The problem at this site on a MarR-family DNA-binding transcriptional regulator from Alphaproteobacteria is mixed chemistry. Its largely helical surface interleaves acidic and basic side chains with small hydrophobic patches, so an antibody Fv has to find greasy contacts without stranding the charges beside them. The structures here are models and the outcomes are computed from them, so read every effect on binding as a prediction.

Target: MKTGLRRRQKGERATSMMDNALRDSPPPDATGFDPHDWPFFWMTQAVGRYLQRLETALKRVELDVSRWRVLMCLKDGQATSVSEIAELAIVKLPTMTKIVQRMQADGLVTCEARASDGRVTEVSLTERGLAARQEAWTIANKLYVQAFRTIAADDKQRLNRLMESIFNNLSEW

Starting Fv: VH: QVQLKQSGPGLVQPSQSLSITCTVSGFSLTDSSIHWVRQSPGKGLEWLGVIWLEGDTDYNTPFTSRLSINKDNSKSQVFFKMNSLQSNDTAIYYCARYAGRFGRPLKYWGQGTLVTVSA VL: DILLTQSPVILSVSPGERVSFSCRASQSIIILLHWYQQRTNGSPRLLIKYAKELADGIPSRFSGSGSGTDFTLSINSVESEDIADYYCQQSNDIPFTFGAGTKLELK

Computed backbone of the complex, before any changes:
């Protein structure tokens, strides 16, 4: 019943300053590794389940996760480049271009060449796109409330800080 | 062609249960959600609930304790059941489906089932 | 719950006149407002979706306008077949809600 399962052996943690510095080191090999102790396991599992449930629920309003991500990246009354949307949604540019073209055909967005640089395609929400974003938001918010129903506000804030720190630490890879 | 056809008893005694079956054609219940709306002289058009394409339900708050919506996708049937009817539950009950892409407007309606709760 | 207030309760007009129906929402619903026609003994018939879009098969004399909280349905030249009750409905939040309706009659 020890909460600090990353603590390992007798005498390792509190008997010296060198032992304390080594407590948080990664294990030396895969022997005895338990995936449940690895935060990336839970990040992957939680995000995976979230996206699966979101995809199913977005069908209620004839959307999918791809379209939802684009709708959430766009701001009212502002244009955003396809490349910026692709970066925010973590999707390759050719794939994002196809998604945006489908959304334009469905009347959710408009695409225009940027006046200052015709090679840049800018994307803006239509009124129909604003409505679709609201419908998707209602679904996403309901799922968010369910996911966090037992989690205190302070813990959510801490989660945000930890995730941002991990994201920034990986920027130098 | 999209059709919604309703069946069920029209006269119900107080405190009894109402059961209506909505049989759909021209589309699959795995691809569409079915909403239930009633119309009464006292409250007009009133949204009662929905069974979503994946099978989950949402009910309007006053009905959560006595309304149950289920479906059988293979038979193209949606089952509406409401318990403990009283005289103010006298209404025309409709099942309805959305118009399709990008919206929630109720385009396809059943013919309605007049339900009278007798004294 | 989002309240939709329709006005007036009754519209009496002559054939060929222009008529307008008002619907006001208790909070912004963007363009998530839809208009229905209901003739005597009929089911509701979708006229306008998303505040402004004419539904398939609806005559072009019908039009819709508005966004946010104030919405209008118009018939630019009323015909005898347009005698019906007219309802607005919002799809912004569950529970969906309807207005109380406006009755159109010819004089």
């Amino acid at each position: 019943m020890k909460t600090g399962l990353r603590r390992r052996q007798k005498g390792e943690r509190a008997t010296s300053m060198m032992d304390n510095a080594l407590r948080d080191s990664p294990p030396p090999d895969a022997t005895g590794f338990d995936p449940h102790d690895w935060p990336f396991f839970w990040m992957t599992q939680a995000v995976g389940r979230y996206l699966q449930r979101l995809e199913t629920a977005l069908k209620r309003v004839e959307l999918d996760v791809s379209r939802w991500r684009v709708l959430m990246c766009l701001k009212d009354g502002q244009a955003t480049s396809v490349s910026e949307i692709a970066e925010l949604a973590i999707v390759k540019l050719p794939t994002m271009t196809k998604i945006v073209q489908r959304m334009q055909a469905d009347g959710l967005v408009t695409c225009e060449a940027r006046a200052s640089d015709g090679r840049v395609t800018e994307v803006s929400l239509t009124e129909r796109g604003l409505a679709a974003r609201q419908e998707a938001w209602t679904i996403a918010n309901k799922l968010y409330v369910q996911a966090f129903r037992t989690i205190a506000a302070d813990d959510k804030q801490r989660l945000n800080r930890l995730m941002e720190s991990i994201f920034n630490n990986l920027s130098e890879w | 062609q999209v059709q919604l056809k309703q069946s069920g008893p029209g006269l119900v005694q107080p405190s009894q249960s109402l059961s209506i079956t909505c049989t759909v054609s021209g589309f699959s219940l795995t691809d569409s959600s079915i909403h239930w709306v009633r119309q009464s002289p006292g409250k007009g058009l009133e949204w009662l609930g929905v069974i979503w394409l994946e099978g989950d339900t949402d009910y309007n708050t006053p009905f959560t304790s006595r309304l149950s919506i289920n479906k059988d996708n293979s038979k193209s049937q949606v089952f509406f059941k409401m318990n403990s009817l009283q005289s103010n539950d006298t209404a025309i009950y409709y099942c309805a489906r959305y118009a399709g892409r990008f919206g929630r407007p109720l385009k396809y309606w059943g013919q309605g089932t007049l339900v009278t709760v007798s004294a | 719950d989002i309240l939709l207030t329709q006005s007036p309760v009754i519209l009496s007009v002559s054939p060929g006149e222009r008529v307008s129906f008002s619907c006001r929402a208790s909070q912004s619903i963007i363009i998530l407002l839809h208009w229905y026609q209901q003739r005597t003994n009929g089911s509701p018939r979708l006229l306008i979706k998303y505040a402004k879009e004419l539904a398939d098969g609806i005559p072009s004399r019908f039009s819709g306008s508005g966004s946010g909280t104030d919405f209008t349905l118009s018939i630019n030249s009323v015909e005898s077949e347009d005698i019906a009750d007219y309802y607005c409905q919002q799809s912004n939040d569950i529970p969906f809600t309807f207005g109380a309706g406006t009755k159109l009659e010819l004089k």

Binder residues are marked HC (heavy chain) or LC (light chain) and numbered sequentially along each chain. Unmarked residues are the target's.

## Trial 1: LC 32, 53 and 91

The LC replacements are L to W at position 32, E to S at 53 and S to A at 91. LC L32 in CDR-L1 rests against A131, Q134 and E135, LC E53 in CDR-L2 pairs with R128, and LC S91 in CDR-L3 has no consistent contact. Together, they appear to strongly disfavor predicted binding relative to the start, which stays. The variant cannot be placed reliably. Crowding by tryptophan and a lost salt bridge are both plausible causes.

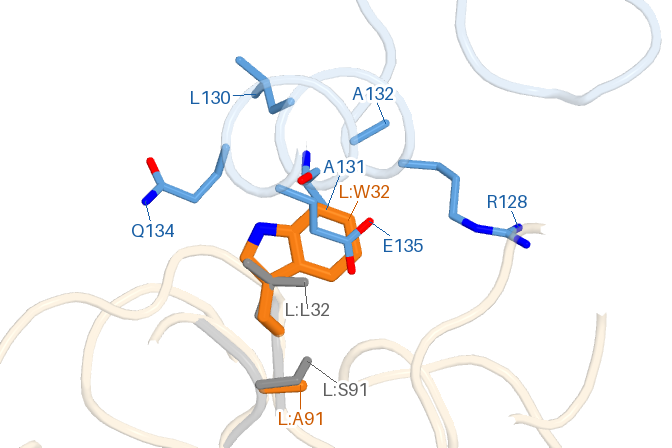
LC L to W at 32 and S to A at 91, overlaid on the earlier pose near A131, Q134 and E135, with old side chains gray, new ones orange and target residues blue. Each close-up shows one of several predicted models, with close polar atoms joined by dashes; the discussion ignores those that don't recur across predictions.

## Trial 2: LC 93

Next is D to G at LC position 93, where the CDR-L3 aspartate only grazes Q134 and T138. This leaves predicted binding about unchanged, and the starting design is retained. Glycine makes no persistent contact, which suggests the aspartate contributes little at this stage.

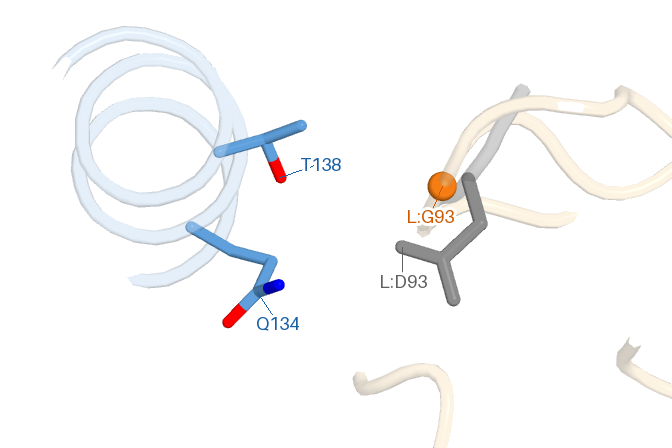
LC D to G at 93, with Q134 and T138.

## Trial 3: LC 32

The replacement is L to S at LC position 32, removing the leucine that lies on A131, Q134 and E135. With it, the modelled association seems to improve, and this becomes the best design so far.

Serine hydrogen-bonds to E135, and LC Y50 and LC S91 now do too. LC Y50 also picks up A131, while LC I31 loses it. My inference is that a carboxylate is better served by hydroxyls than by hydrocarbon, and that the small serine lets its neighbors get within reach.

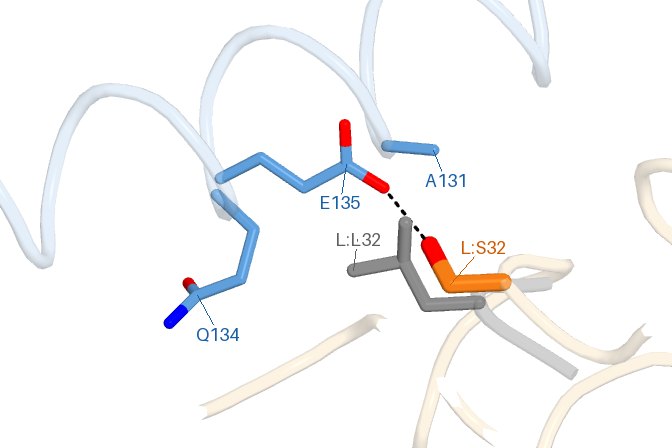
LC L to S at 32, with A131, Q134 and E135.

## Trial 4: HC 54 and 102, LC 92

This combines E to I at HC position 54, F to V at HC 102 and N to G at LC 92. HC E54 in CDR-H2 touches T56 and pairs with R60. HC F102 in CDR-H3 packs against E62, L63, D106 and L108, with backbone hydrogen bonds to E62 and R128. LC N92 brushes Q134, E135 and T138.

The likely effect is that predicted binding gets much weaker, so the trial 3 design stands. No dependable pose emerges. Giving up a charge pair and a broad aromatic contact could be costly, but the replacements cannot be judged separately.

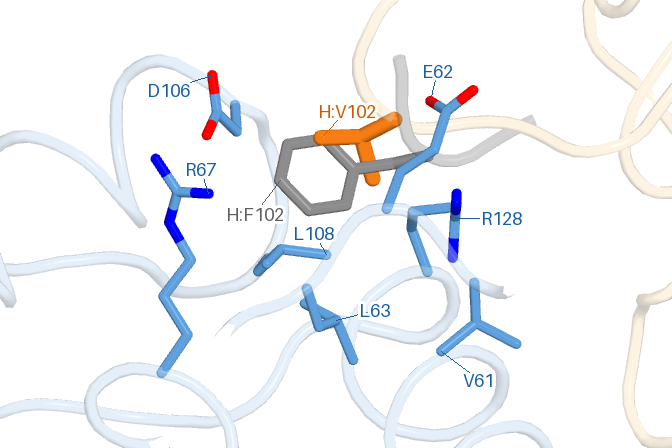
HC F to V at 102, with E62, L63, D106 and L108 among the residues drawn.

## Trial 5: LC 30

Here it is I to L at LC position 30, a CDR-L1 residue lying against L130 and Q134. When this enters the best design so far, predicted binding is weakened, and it is dropped. Leucine touches the same residues, so the contacts don't explain the loss. Isoleucine's branching near the backbone may suit the loop better.

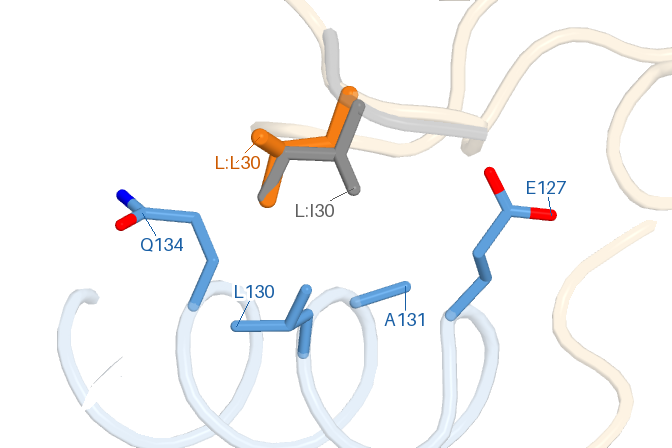
LC I to L at 30, with L130 and Q134.

## Trial 6: HC 54, LC 30 and 53

The replacements are E to T at HC position 54, I to M at LC 30 and E to Y at LC 53. The glutamates pair with R60 and R128 respectively, and the isoleucine covers L130 and Q134. As a group, these appear to disfavor predicted binding heavily, and none is kept. The binding mode is left uncertain. Removing acidic partners from both arginines is a reasonable suspect, though methionine may contribute.

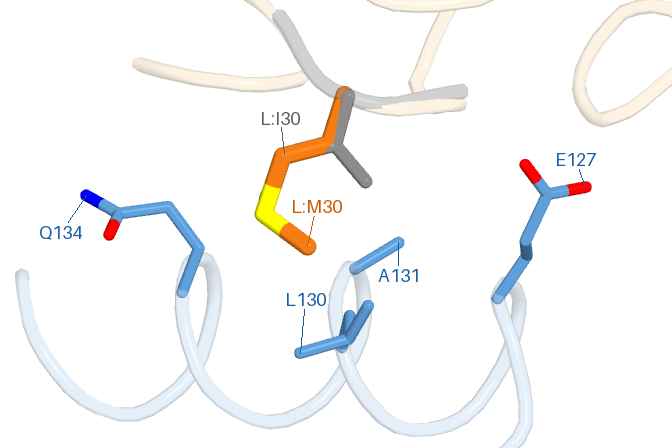
LC I to M at 30, overlaid on the earlier pose beside L130 and Q134.

## Trial 7: HC 100, LC 32

This trial pairs G to D at HC position 100, in CDR-H3 and just touching E62, with S to F at LC 32, which hydrogen-bonds to E135. The pair greatly weakens predicted binding and is discarded. There is no trustworthy pose to inspect, but phenylalanine cannot supply serine's hydrogen bond, and aspartate could repel E62.

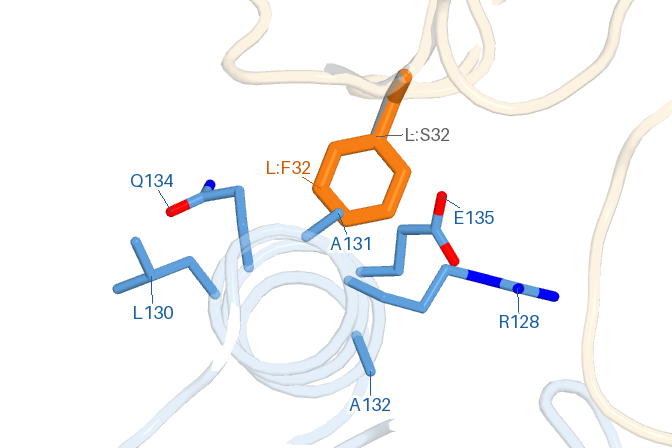
LC S to F at 32, overlaid on the earlier pose near A131, Q134 and E135.

## Trial 8: LC 32

Now S to N at LC position 32 stands alone, again replacing the hydroxyl bonded to E135. With asparagine, the modelled association seems to deteriorate, so serine stays. LC N32 leans on A131 instead, and the bond from LC S91 to E135 also disappears. Polarity alone apparently isn't enough: the donor probably has to be small as well.

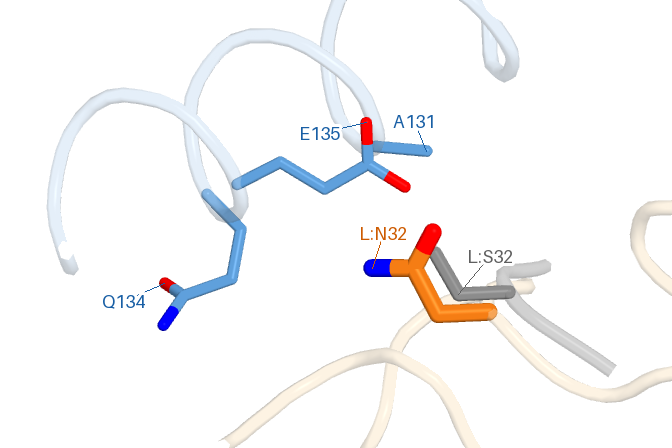
LC S to N at 32, with A131, Q134 and E135.

## Trial 9: LC 31, 32 and 52

The LC takes I to E at position 31, S to I at 32 and K to Y at 52. Beforehand, LC I31 packs against E127 and R128, LC S32 bonds to E135, and LC K52 pairs with E127. The expected effect is much weaker binding, and the trial 3 design remains. No convincing pose is found. Possibly E127 suffers from trading a positive neighbor for a negative one, while E135 loses a donor.

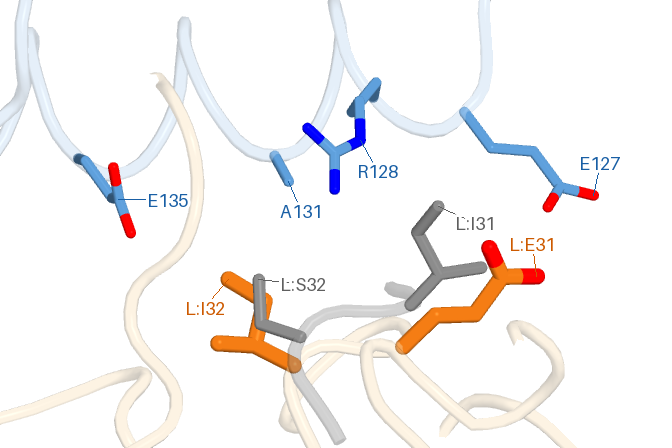
LC I to E at 31 and S to I at 32, with E127, R128, A131 and E135.

## Trial 10: HC 104, LC 91

These replacements are R to L at HC position 104, where the CDR-H3 arginine lies on V61 and E135, and S to T at LC 91, which hydrogen-bonds to E135. When both are introduced, predicted binding is improved, giving a new best design so far.

Both positions keep their contacts. Elsewhere, HC W52 reaches I139, HC D56 gains a salt bridge to K142, and the HC T57 backbone bonds to K142. Leucine may suit V61 better, while threonine preserves the hydroxyl, but neither can be credited alone.

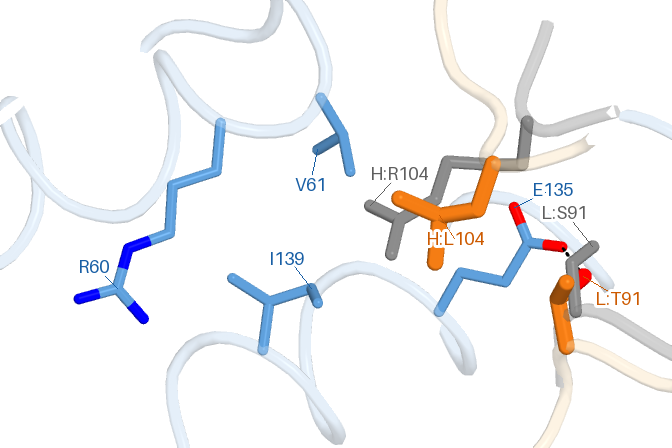
HC R to L at 104 and LC S to T at 91, with R60, V61, E135 and I139.

## Trial 11: HC 100, LC 31

Here G to N at HC position 100, which skims E62, accompanies I to R at LC 31, which rests on E127 and R128. Taken together, they appear to sharply disfavor predicted binding, so the trial 10 design stays. Asparagine still only skims E62. Arginine touches E127 but not R128, and HC D56 loses K142. Repulsion from R128 or a loop that needs glycine could be responsible.

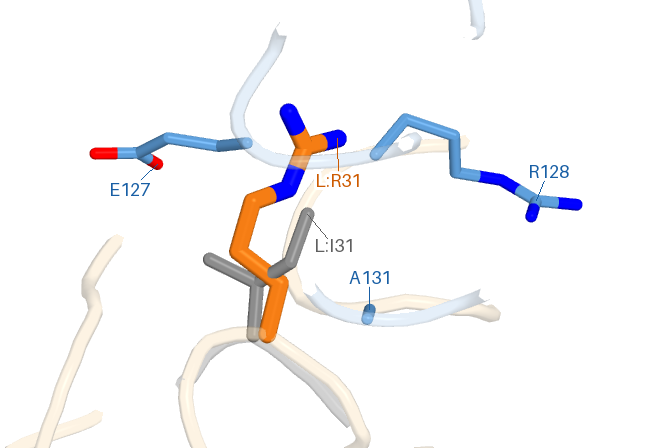
LC I to R at 31, with E127, R128 and A131.

## Trial 12: HC 33 and 53, LC 92

The set is S to N at HC position 33, L to F at HC 53 and N to S at LC 92. HC S33 in CDR-H1 has no regular contact, HC L53 in CDR-H2 sits on K59 and R60, and the LC N92 backbone now bonds to T138. The set strengthens predicted binding and is carried forward.

HC N33 hydrogen-bonds to the R60 backbone, and HC F53 extends the packing to T56. The LC S92 backbone bonds to Q134, while LC D93 bonds to T138. HC F102 trades L63 and D106 for K59 and R60, and HC R101 loses its backbone bond to E62. Aromatic rings plausibly suit the long hydrocarbon stems of lysine and arginine, although no replacement is isolated here.

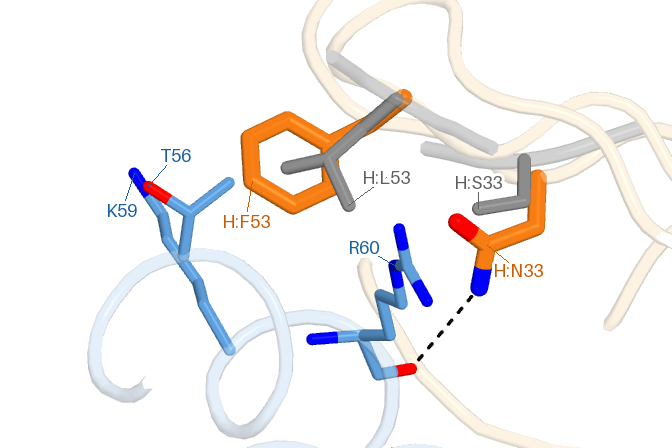
HC L to F at 53 and S to N at 33, with T56, K59 and R60.

## Trial 13: LC 94

The replacement is I to M at LC position 94 in CDR-L3, whose backbone bonds to T138. With it, the modelled association seems to hold, and isoleucine is retained. Methionine keeps the bond and adds contact with I139. That extra packing brings no clear gain, perhaps because the main chain does most of the work.

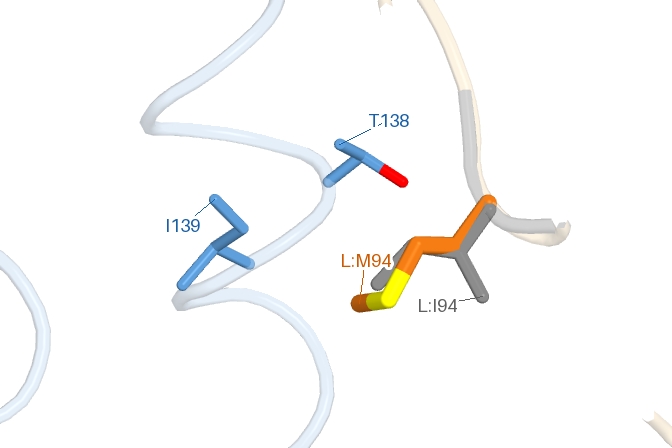
LC I to M at 94, with T138 and I139.

## Trial 14: HC 33, 56 and 103

The HC takes N to F at position 33, D to K at 56 and G to N at 103. HC N33 bonds to the R60 backbone, HC D56 pairs with R60 and K142, and HC G103 lightly touches R60. The likely effect is far weaker predicted binding, and the set is rejected.

Phenylalanine packs on R60 without the hydrogen bond, lysine scarcely reaches R60, and asparagine grazes R128. HC T57 loses K142, and HC F102 leaves K59 and R60, although CDR-H3 regains interactions with E62 and D106. Reversing a charge between two basic residues is my leading suspect, but it is untested alone.

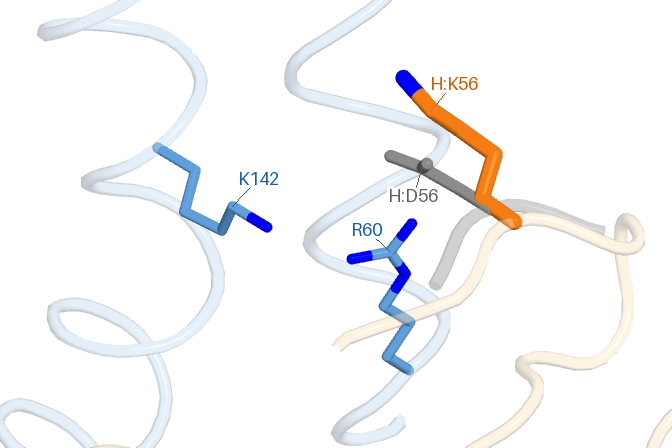
HC D to K at 56, with R60 and K142.

## What the target asks for

The best design overall comes from trial 12. It has a confidently modelled interface and is predicted to bind far better than the start. It carries HC N33, F53 and L104, and LC S32, T91 and S92.

Final Fv: VH: QVQLKQSGPGLVQPSQSLSITCTVSGFSLTDSNIHWVRQSPGKGLEWLGVIWFEGDTDYNTPFTSRLSINKDNSKSQVFFKMNSLQSNDTAIYYCARYAGRFGLPLKYWGQGTLVTVSA VL: DILLTQSPVILSVSPGERVSFSCRASQSIIISLHWYQQRTNGSPRLLIKYAKELADGIPSRFSGSGSGTDFTLSINSVESEDIADYYCQQTSDIPFTFGAGTKLELK

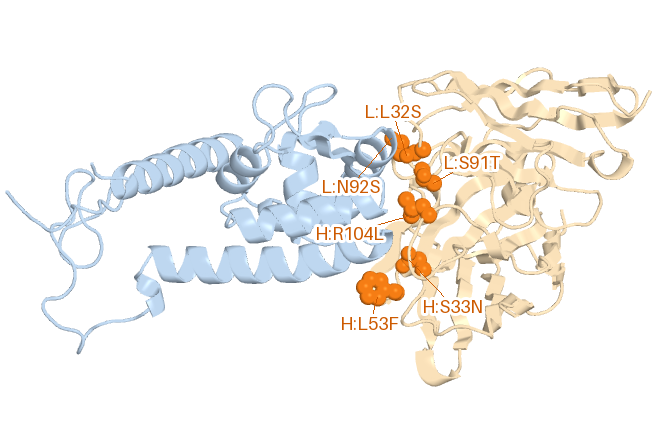
The final complex, target pale blue and binder pale orange, with side chains that differ from the start as orange spheres.

The predictions favor hydroxyls around E135, from LC S32, Y50 and T91. The clearest single-position evidence is for serine at LC 32, which beats both leucine and asparagine. Nearby, LC I30 and I31 supply packing along E127 to A131, and CDR-L3 hydrogen-bonds to Q134 and T138, with some side-chain freedom at LC 93 and 94.

On the HC side, the favored design offers acids at 54, 56 and 58 to R60 and K142, aromatics at 52, 53 and 102 around R60, asparagine at 33 for the R60 backbone, and leucine at 104 against V61 and I139.

The predictions argue against larger side chains at LC 32 and leucine at LC 30. More tentatively, since the evidence comes from combined replacements, they disfavor removing acids that face basic residues, putting a charge at LC 31, and replacing the glycines at HC 100 and 103.